# Substitutions in a minibinder against a cold-shock domain protein

The binder covers a face of the target's β-sheet that is rich in aromatic side chains, together with neighbouring loops that carry charged residues. The target is a cold-shock domain (CSD)-containing protein, and the binder is a helical minibinder of 94 residues. All structures and binding effects described here come from computation, and none has been measured.

Target sequence: MAERETGTVKWFNAGKGYGFIERDNGEGDVFVHYSAITSSGFKTLDEGERVEFDVVTSDKGPQAQDVASLGKGEAGGSFGTDF

Starting binder sequence: SLLERVLSPGFDQKELQRVVDEAYDIANPAFERLRRRGDVRRYGILQGLADEFFFLLVGVYFNAKEDPAEARKYAEEAVRVHNRIVRFARRVLN

Co-folded model of the target and the binder:
């Protein structure tokens, strides 16, 4: 995935499984559904989290795919993220 | 009205979230009763309506400035789905 977009999570509702990402390229926001988040077991995003993703066009607007965290440590492999 | 609210210039992501939360406030007592009864089928129907309501509002949000006619189409359908949520919840709760 050599040419993915980056952005910052504006908000994400973990209970309902969706939110919005502000795109770095200035082209506005993109919708994200939890099924598009690639990390297993922790399919949530935090407000302000840095992410990388692809953008696809849907019938209702731009949608993020293959969303991966850039600013969140991996569970079990990043000791300091609990602080 | 709901239609006027979601088509207003003030309909941003925060307002979208509030509209969805208000629909869940209406539906949640019915979700709770259906869960307690083990009524998986009707629970799934109500959840599907709530999901569709949200996705239609996303359609309104993204089309409002660039394609107002398309945004109105999604908004009118969202109103119909909202009415179905209300009626479904009433039937569950009496």
């Amino acid at each position: 995935m050599a040419e993915r977009e980056t952005g910052t999570v504006k908000w994400f509702n973990a209970g309902k499984g969706y939110g919005f990402i502000e795109r770095d390229n200035g082209e506005g926001d993109v919708f994200v559904h939890y099924s598009a988040i690639t990390s297993s077991g922790f399919k949530t995003l935090d407000e302000g989290e840095r992410v990388e993703f692809d953008v696809v066009t849907s019938d209702k607007g731009p949608q993020a795919q293959d969303v991966a965290s850039l600013g969140k440590g991996e569970a079990g492999g990043s000791f300091g993220t609990d602080f | 009205s709901l239609l006027e609210r979601v088509l207003s210039p003030g309909f941003d992501q925060k307002e979208l979230q509030r509209v969805v939360d208000e629909a869940y406030d209406i539906a949640n007592p019915a979700f709770e009763r259906l869960r307690r009864r083990g009524d998986v089928r009707r629970y799934g129907i109500l959840q599907g309506l709530a999901d569709e309501f949200f996705f239609l509002l996303v359609g309104v949000y993204f089309n409002a400035k660039e394609d107002p006619a398309e945004a109105r189409k999604y908004a009118e359908e969202a109103v119909r789905v909202h009415n179905r949520i209300v009626r479904f919840a009433r039937r569950v709760l009496n």

In the starting complex, binder helix 2 meets target W11, K16, F20 and D29. Helix 3 crosses target Y18, F20, F31 and H33 and reaches the loop from D59 to P62, which helix 4 also touches. Each mutant is made from the running best, initially the starting design, and compared with it.

1. The predicted verdict on F62M is reduced binding. Binder F62, on helix 3, sits between target strand residues F20, D29, V30 and F31 and loop residues K60, G61 and P62. With methionine, the binder cannot be placed reliably, so the new contacts are unknown. A flexible chain probably fills this site less well than a broad, rigid ring. F62 stays.

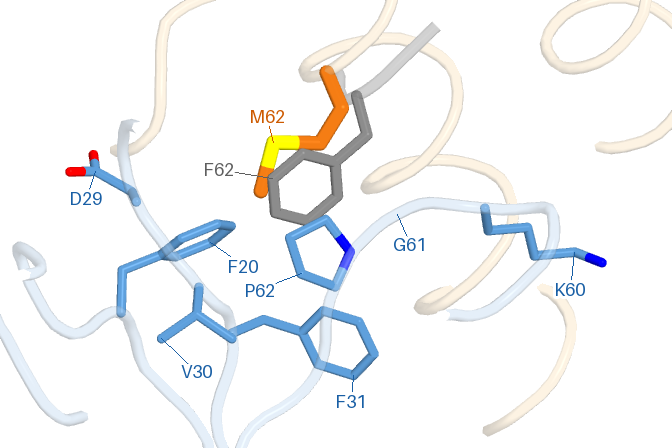
F62M is shown among target residues including F20, F31, K60 and P62, with the old side chain in gray, the new one in orange and the target's residues in blue. Dashes in these pictures mark polar contacts in a single prediction; the description keeps to bonds found in a majority of the models.

2. Model output for Q13I indicates severely impaired binding. On helix 2, binder Q13 hydrogen-bonds to target W11 and D29 and rests against W11 and F20. The mutant yields no trustworthy arrangement of the complex. An isoleucine side chain cannot form hydrogen bonds, which is a likely reason for the loss, and the substitution is dropped.

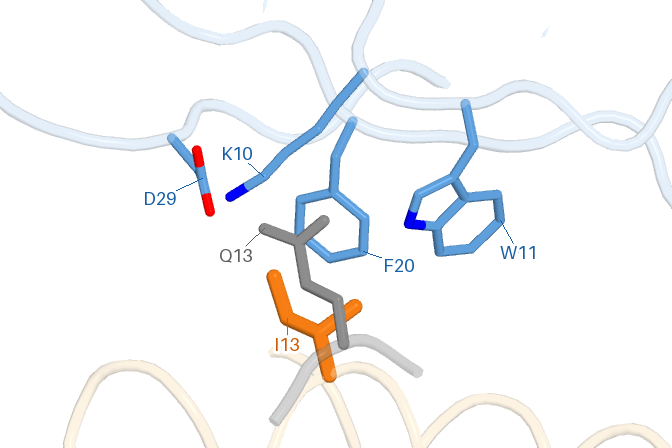
Q13I is shown with target K10, W11, F20 and D29.

3. After E70L, the predicted affinity for the target is higher. Binder E70, on helix 4, has no persistent target contact, whereas leucine grazes target D59. Elsewhere, binder Y74 settles against D59, and binder F62 loses contact with target V30. Removing a negative charge near an aspartate may matter more than the light contact that leucine adds. This mutant becomes the running best.

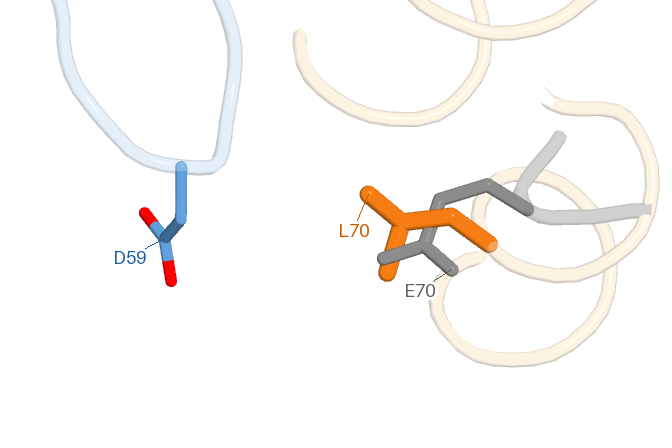
E70L is shown with target D59.

4. The verdict on V20W is a reduction in predicted binding. In the running best, V20 of helix 2 lies against target Y18, and tryptophan reaches K16 as well. The wider contact does not explain the decline, although the large ring may be hard to accommodate where valine fits. V20 is retained.

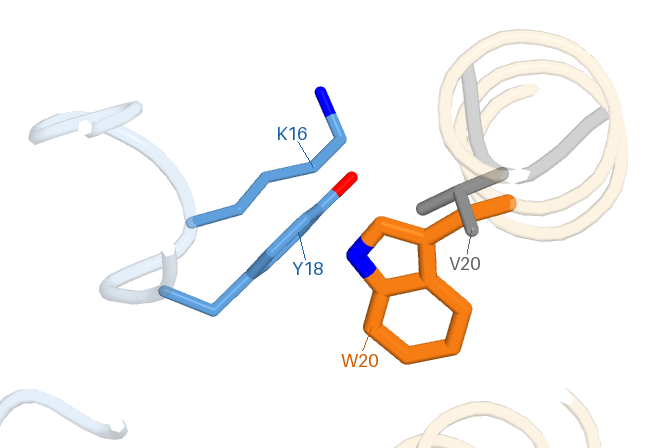
V20W is shown with target K16 and Y18.

5. For L56N together with Y74H, the model indicates improved binding. Binder position 56, on helix 3, only brushes target K60 as either residue. On helix 4, binder Y74 hydrogen-bonds to target D59 and lies against D59 and K60; histidine keeps these neighbours and bonds to the D59 backbone. The smaller ring may sit more comfortably against the loop, but this mutant alone cannot apportion the gain. Both substitutions are carried forward.

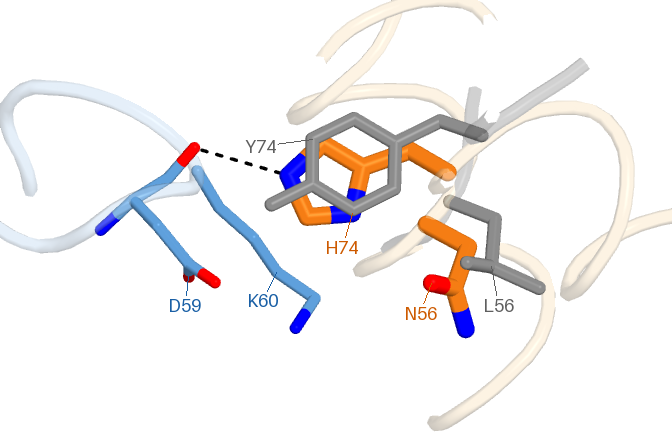
L56N and Y74H are shown with target D59 and K60.

6. After Y24L, the computed affinity is lower. Both tyrosine and leucine at this helix 2 position contact target K16, and binder Q13 gains a close contact with target W11, so the contacts offer no clear cause. One possibility is that an aromatic face suits the lysine's long chain and positive charge better than an aliphatic group does. Y24 stays.

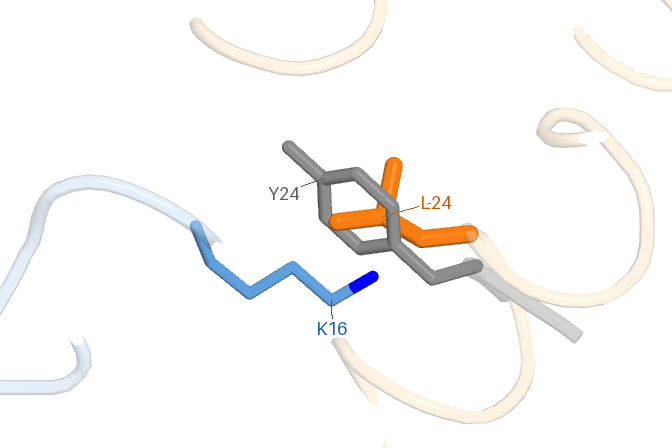
Y24L is shown with target K16.

7. The computed verdict on N56Q is essentially unchanged binding. Glutamine extends the amide side chain by a methylene group but, like asparagine, only skims target K60. The extra reach appears to find no useful partner, and the running best keeps N56.

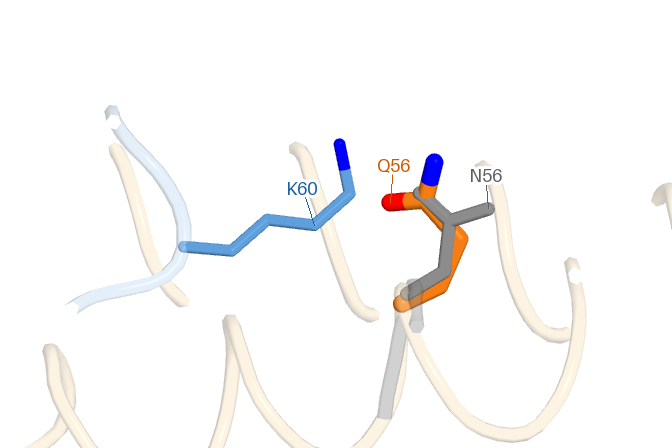
N56Q is shown with target K60.

8. Model output for H74Y shows impaired binding. The restored tyrosine still lies against target D59 and K60 but lacks the histidine's hydrogen bond to the D59 backbone, while binder Q13 gains contact with target K10. Because N56 remains, this reversal isolates position 74 and supports a contribution from histidine in mutant 5. It does not distinguish ring size from hydrogen bonding as the cause. H74 is retained.

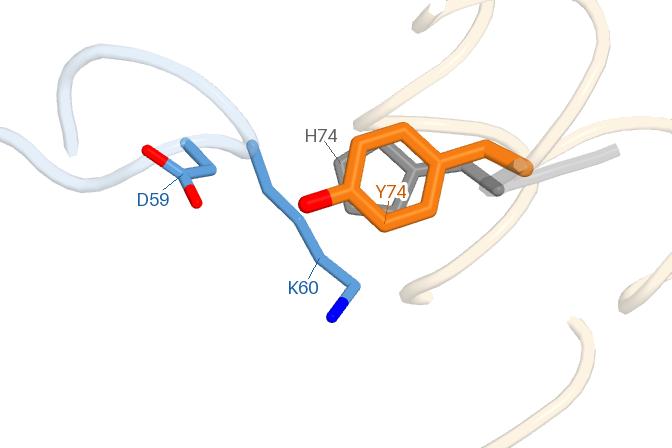
H74Y is shown with target D59 and K60.

9. After F54I, the predicted affinity is much higher. Isoleucine on helix 3 meets target Y18 and F31, as phenylalanine does. Elsewhere, binder L16 comes into contact with Y18, and binder F62 loses contact with F31. The compact, branched side chain may let the helices seat better on the aromatic face, though the contacts alone do not account for so large a gain. This mutant becomes the running best.

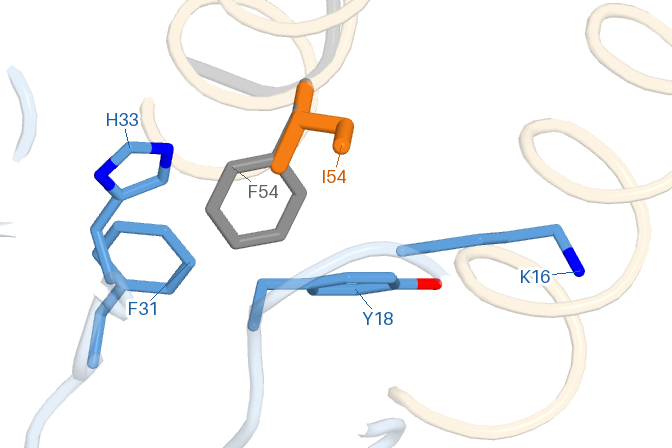
F54I is shown with target K16, Y18, F31 and H33.

10. The verdict on D21L with F62L is sharply reduced binding in the model. On helix 2, binder D21 gives up its salt bridge with target K16 for a glancing contact. Leucine at binder position 62 keeps target G61 and P62 but no longer reaches F20, D29 or K60. Binder D51 also loses its hydrogen bond and packing with target H33. New contacts from binder V20 to target K16 and binder V58 to target F20 evidently do not compensate. The lost charge pair and the lost ring could each contribute, and neither substitution is kept.

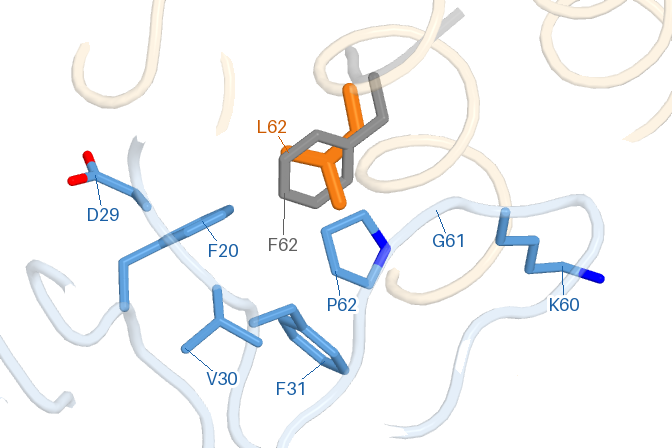
F62L is shown among target residues including F20, D29, K60, G61 and P62.

11. For Q17R with V58A, the model indicates largely unaltered binding. Arginine on helix 2 lies against target W11 as glutamine does, and alanine on helix 3 preserves the valine's contact with target F31. Binder F62 regains contact with F31. Both positions appear tolerant, although opposing effects could cancel in a double mutant. The running best is unchanged.

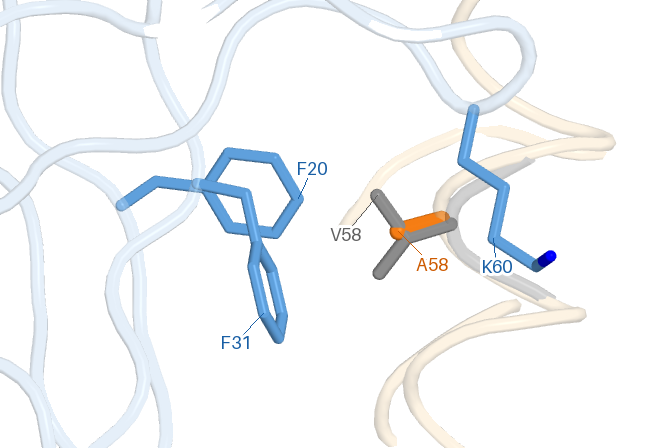
V58A is shown with target F20, F31 and K60.

12. After Q17M and V58A, the expected affinity is about the same. Methionine takes over the contact with target W11, alanine again meets target F31, and binder F62 again picks up F31. The resemblance to mutant 11 suggests that W11 accepts a long side chain at binder position 17 whatever its end group. Neither substitution is adopted.

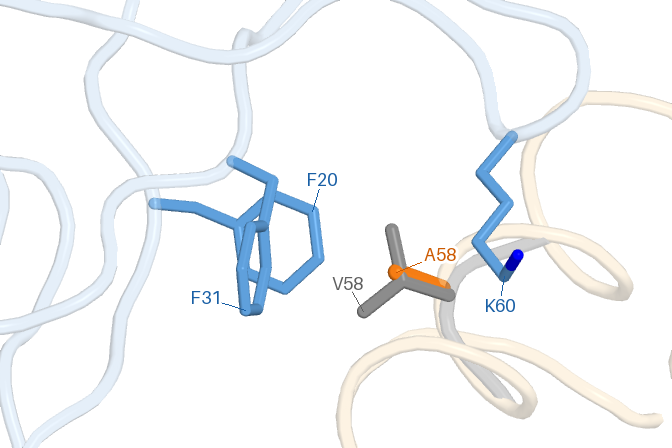
V58A is shown beside target F20, F31 and K60.

13. The predicted verdict on N56K is no appreciable change in binding. Lysine makes fuller contact with target K60 than asparagine does, but it also brings like charges close together. Packing and repulsion may offset each other, or both may be minor at this peripheral position. N56 stays.

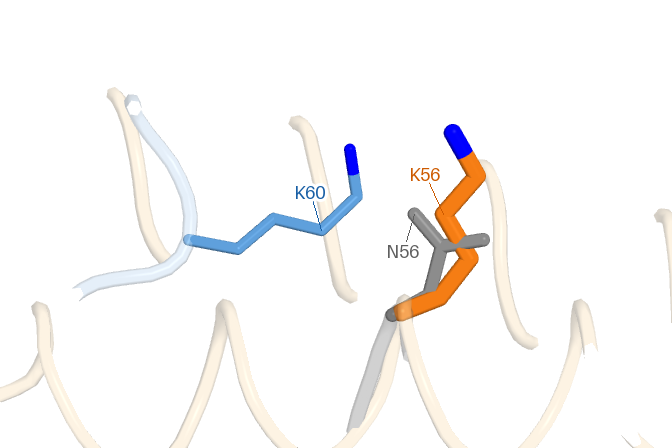
N56K is shown with target K60.

14. Model output for Q17R alone shows practically unaltered binding. Arginine maintains the contact with target W11, and no other contact changes. This argues against cancellation in mutant 11 and implies that V58A is also close to neutral. The running best keeps Q17.

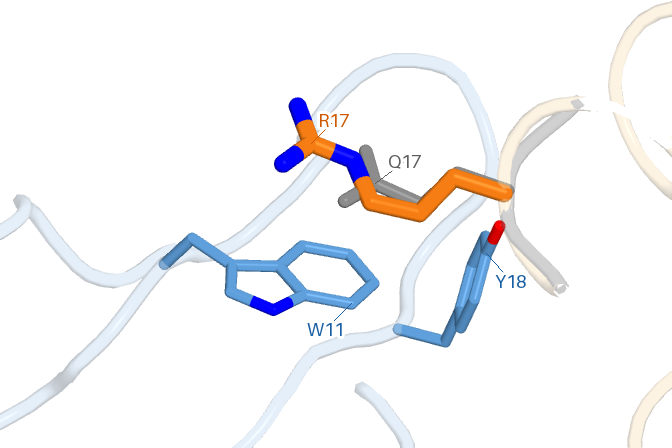
Q17R is shown with target W11 and Y18.

15. After F55Q, the modelled affinity is much the same. Binder F55, on helix 3, lies against target F31, H33 and K60. Glutamine keeps only K60 of these and adds a hydrogen bond to target Q63. The polar interaction may make up for the lost aromatic packing. The substitution is not carried forward.

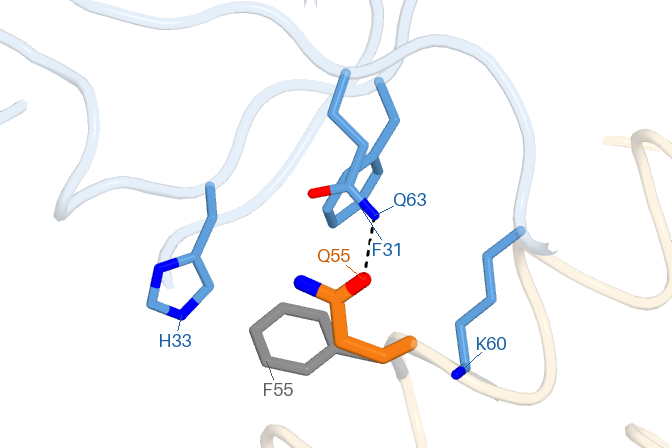
F55Q is shown with target F31, H33, K60 and Q63.

16. The computed verdict on Q13V with G59W is greatly reduced binding. Valine touches target W11 and F20 but lacks the glutamine's hydrogen bonds to W11 and D29. On helix 3, binder G59 scarcely reaches target K60, whereas tryptophan presses against target D59 and K60. Binder F62 loses target K60 and G61, binder N63 loses its hydrogen bond to the target D59 backbone, and binder V20 gains target K16. The missing bonds at position 13 recall mutant 2, and tryptophan may also wedge the loop away from helix 3, but the effects cannot be separated. Both substitutions are dropped.

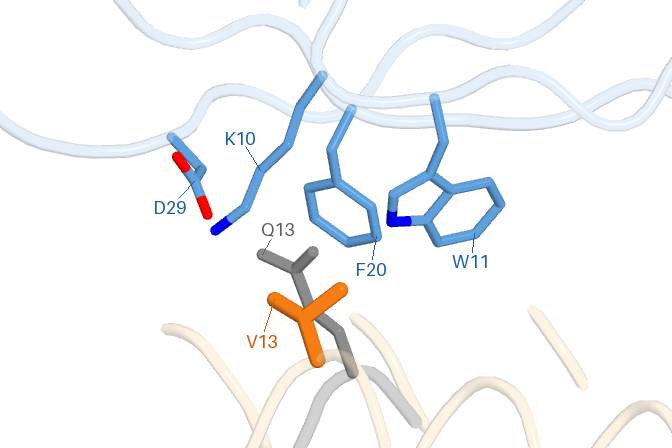
Q13V is shown with target K10, W11, F20 and D29.

17. For H74N, the model indicates essentially unaltered binding. Asparagine loses the hydrogen bond to the target D59 backbone and only grazes D59 and K60, while binder F62 loses contact with K60. That bond therefore seems dispensable, and the disadvantage of tyrosine in mutant 8 may owe more to its bulk. The running best keeps H74.

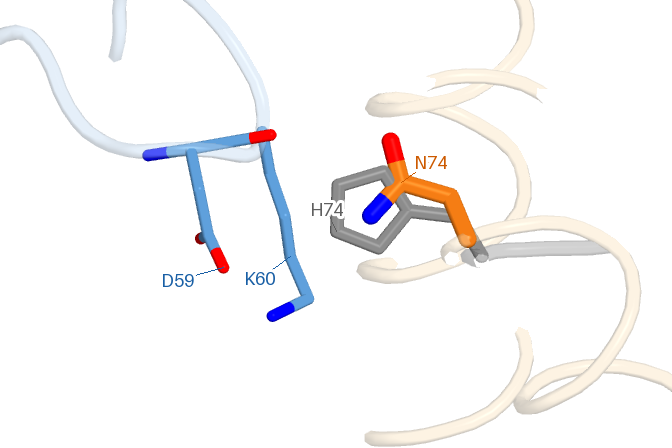
H74N is shown with target D59 and K60.

18. After N63D, the predicted affinity is about the same. Binder N63, on helix 3, hydrogen-bonds to the target D59 backbone, whereas aspartate makes only slight contact with D59 and K60. Binder F55 also loses contact with K60. These losses carry no evident cost, perhaps because attraction to the lysine offsets them. N63 stays.

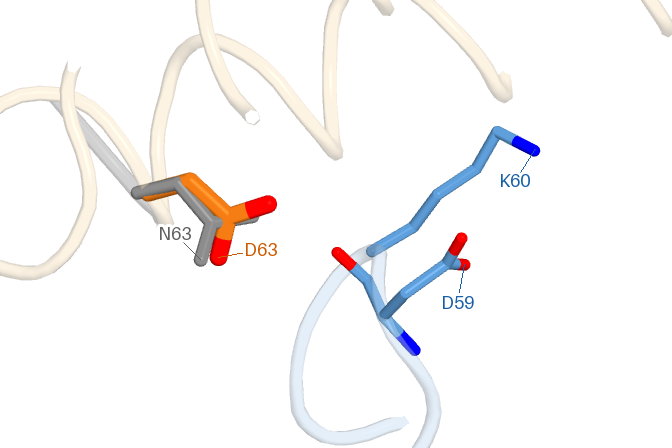
N63D is shown with target D59 and K60.

The best design overall is mutant 9, which carries F54I, L56N, E70L and Y74H. Its interface is modelled with confidence, and it is predicted to bind far better than the starting design.

Final binder sequence: SLLERVLSPGFDQKELQRVVDEAYDIANPAFERLRRRGDVRRYGILQGLADEFIFNLVGVYFNAKEDPALARKHAEEAVRVHNRIVRFARRVLN

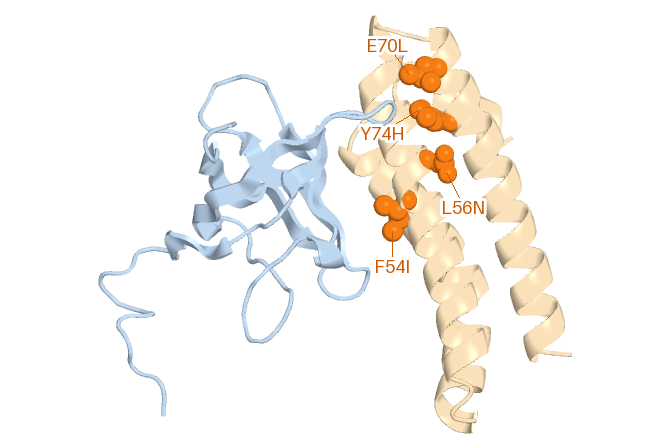
The whole final complex is shown with the target in pale blue, the binder in pale orange and the side chains that differ from the start as orange spheres.

On the target's aromatic face, the predictions favor a binder that combines hydrogen bonding with hydrophobic side chains of the right size. Binder Q13 supplies an amide for target W11 and D29, and binder F62 supplies a ring between target F20 and the loop from K60 to P62. Compact, branched residues are preferred near target Y18, with isoleucine well ahead of phenylalanine at binder position 54 and valine ahead of tryptophan at position 20. Beside target K16, the favored design keeps the ring of Y24 and the salt bridge from D21, although the latter is not tested alone.

Near target D59, the predictions favor leucine over glutamate at binder position 70, and histidine or asparagine over the larger tyrosine at position 74. Binder positions 17, 55, 56, 58 and 63 tolerate the alternatives tried. The changes to avoid are aliphatic replacements of binder Q13, Y24 or F62, bulky rings at positions 20 and 54, and possibly a large residue in place of G59.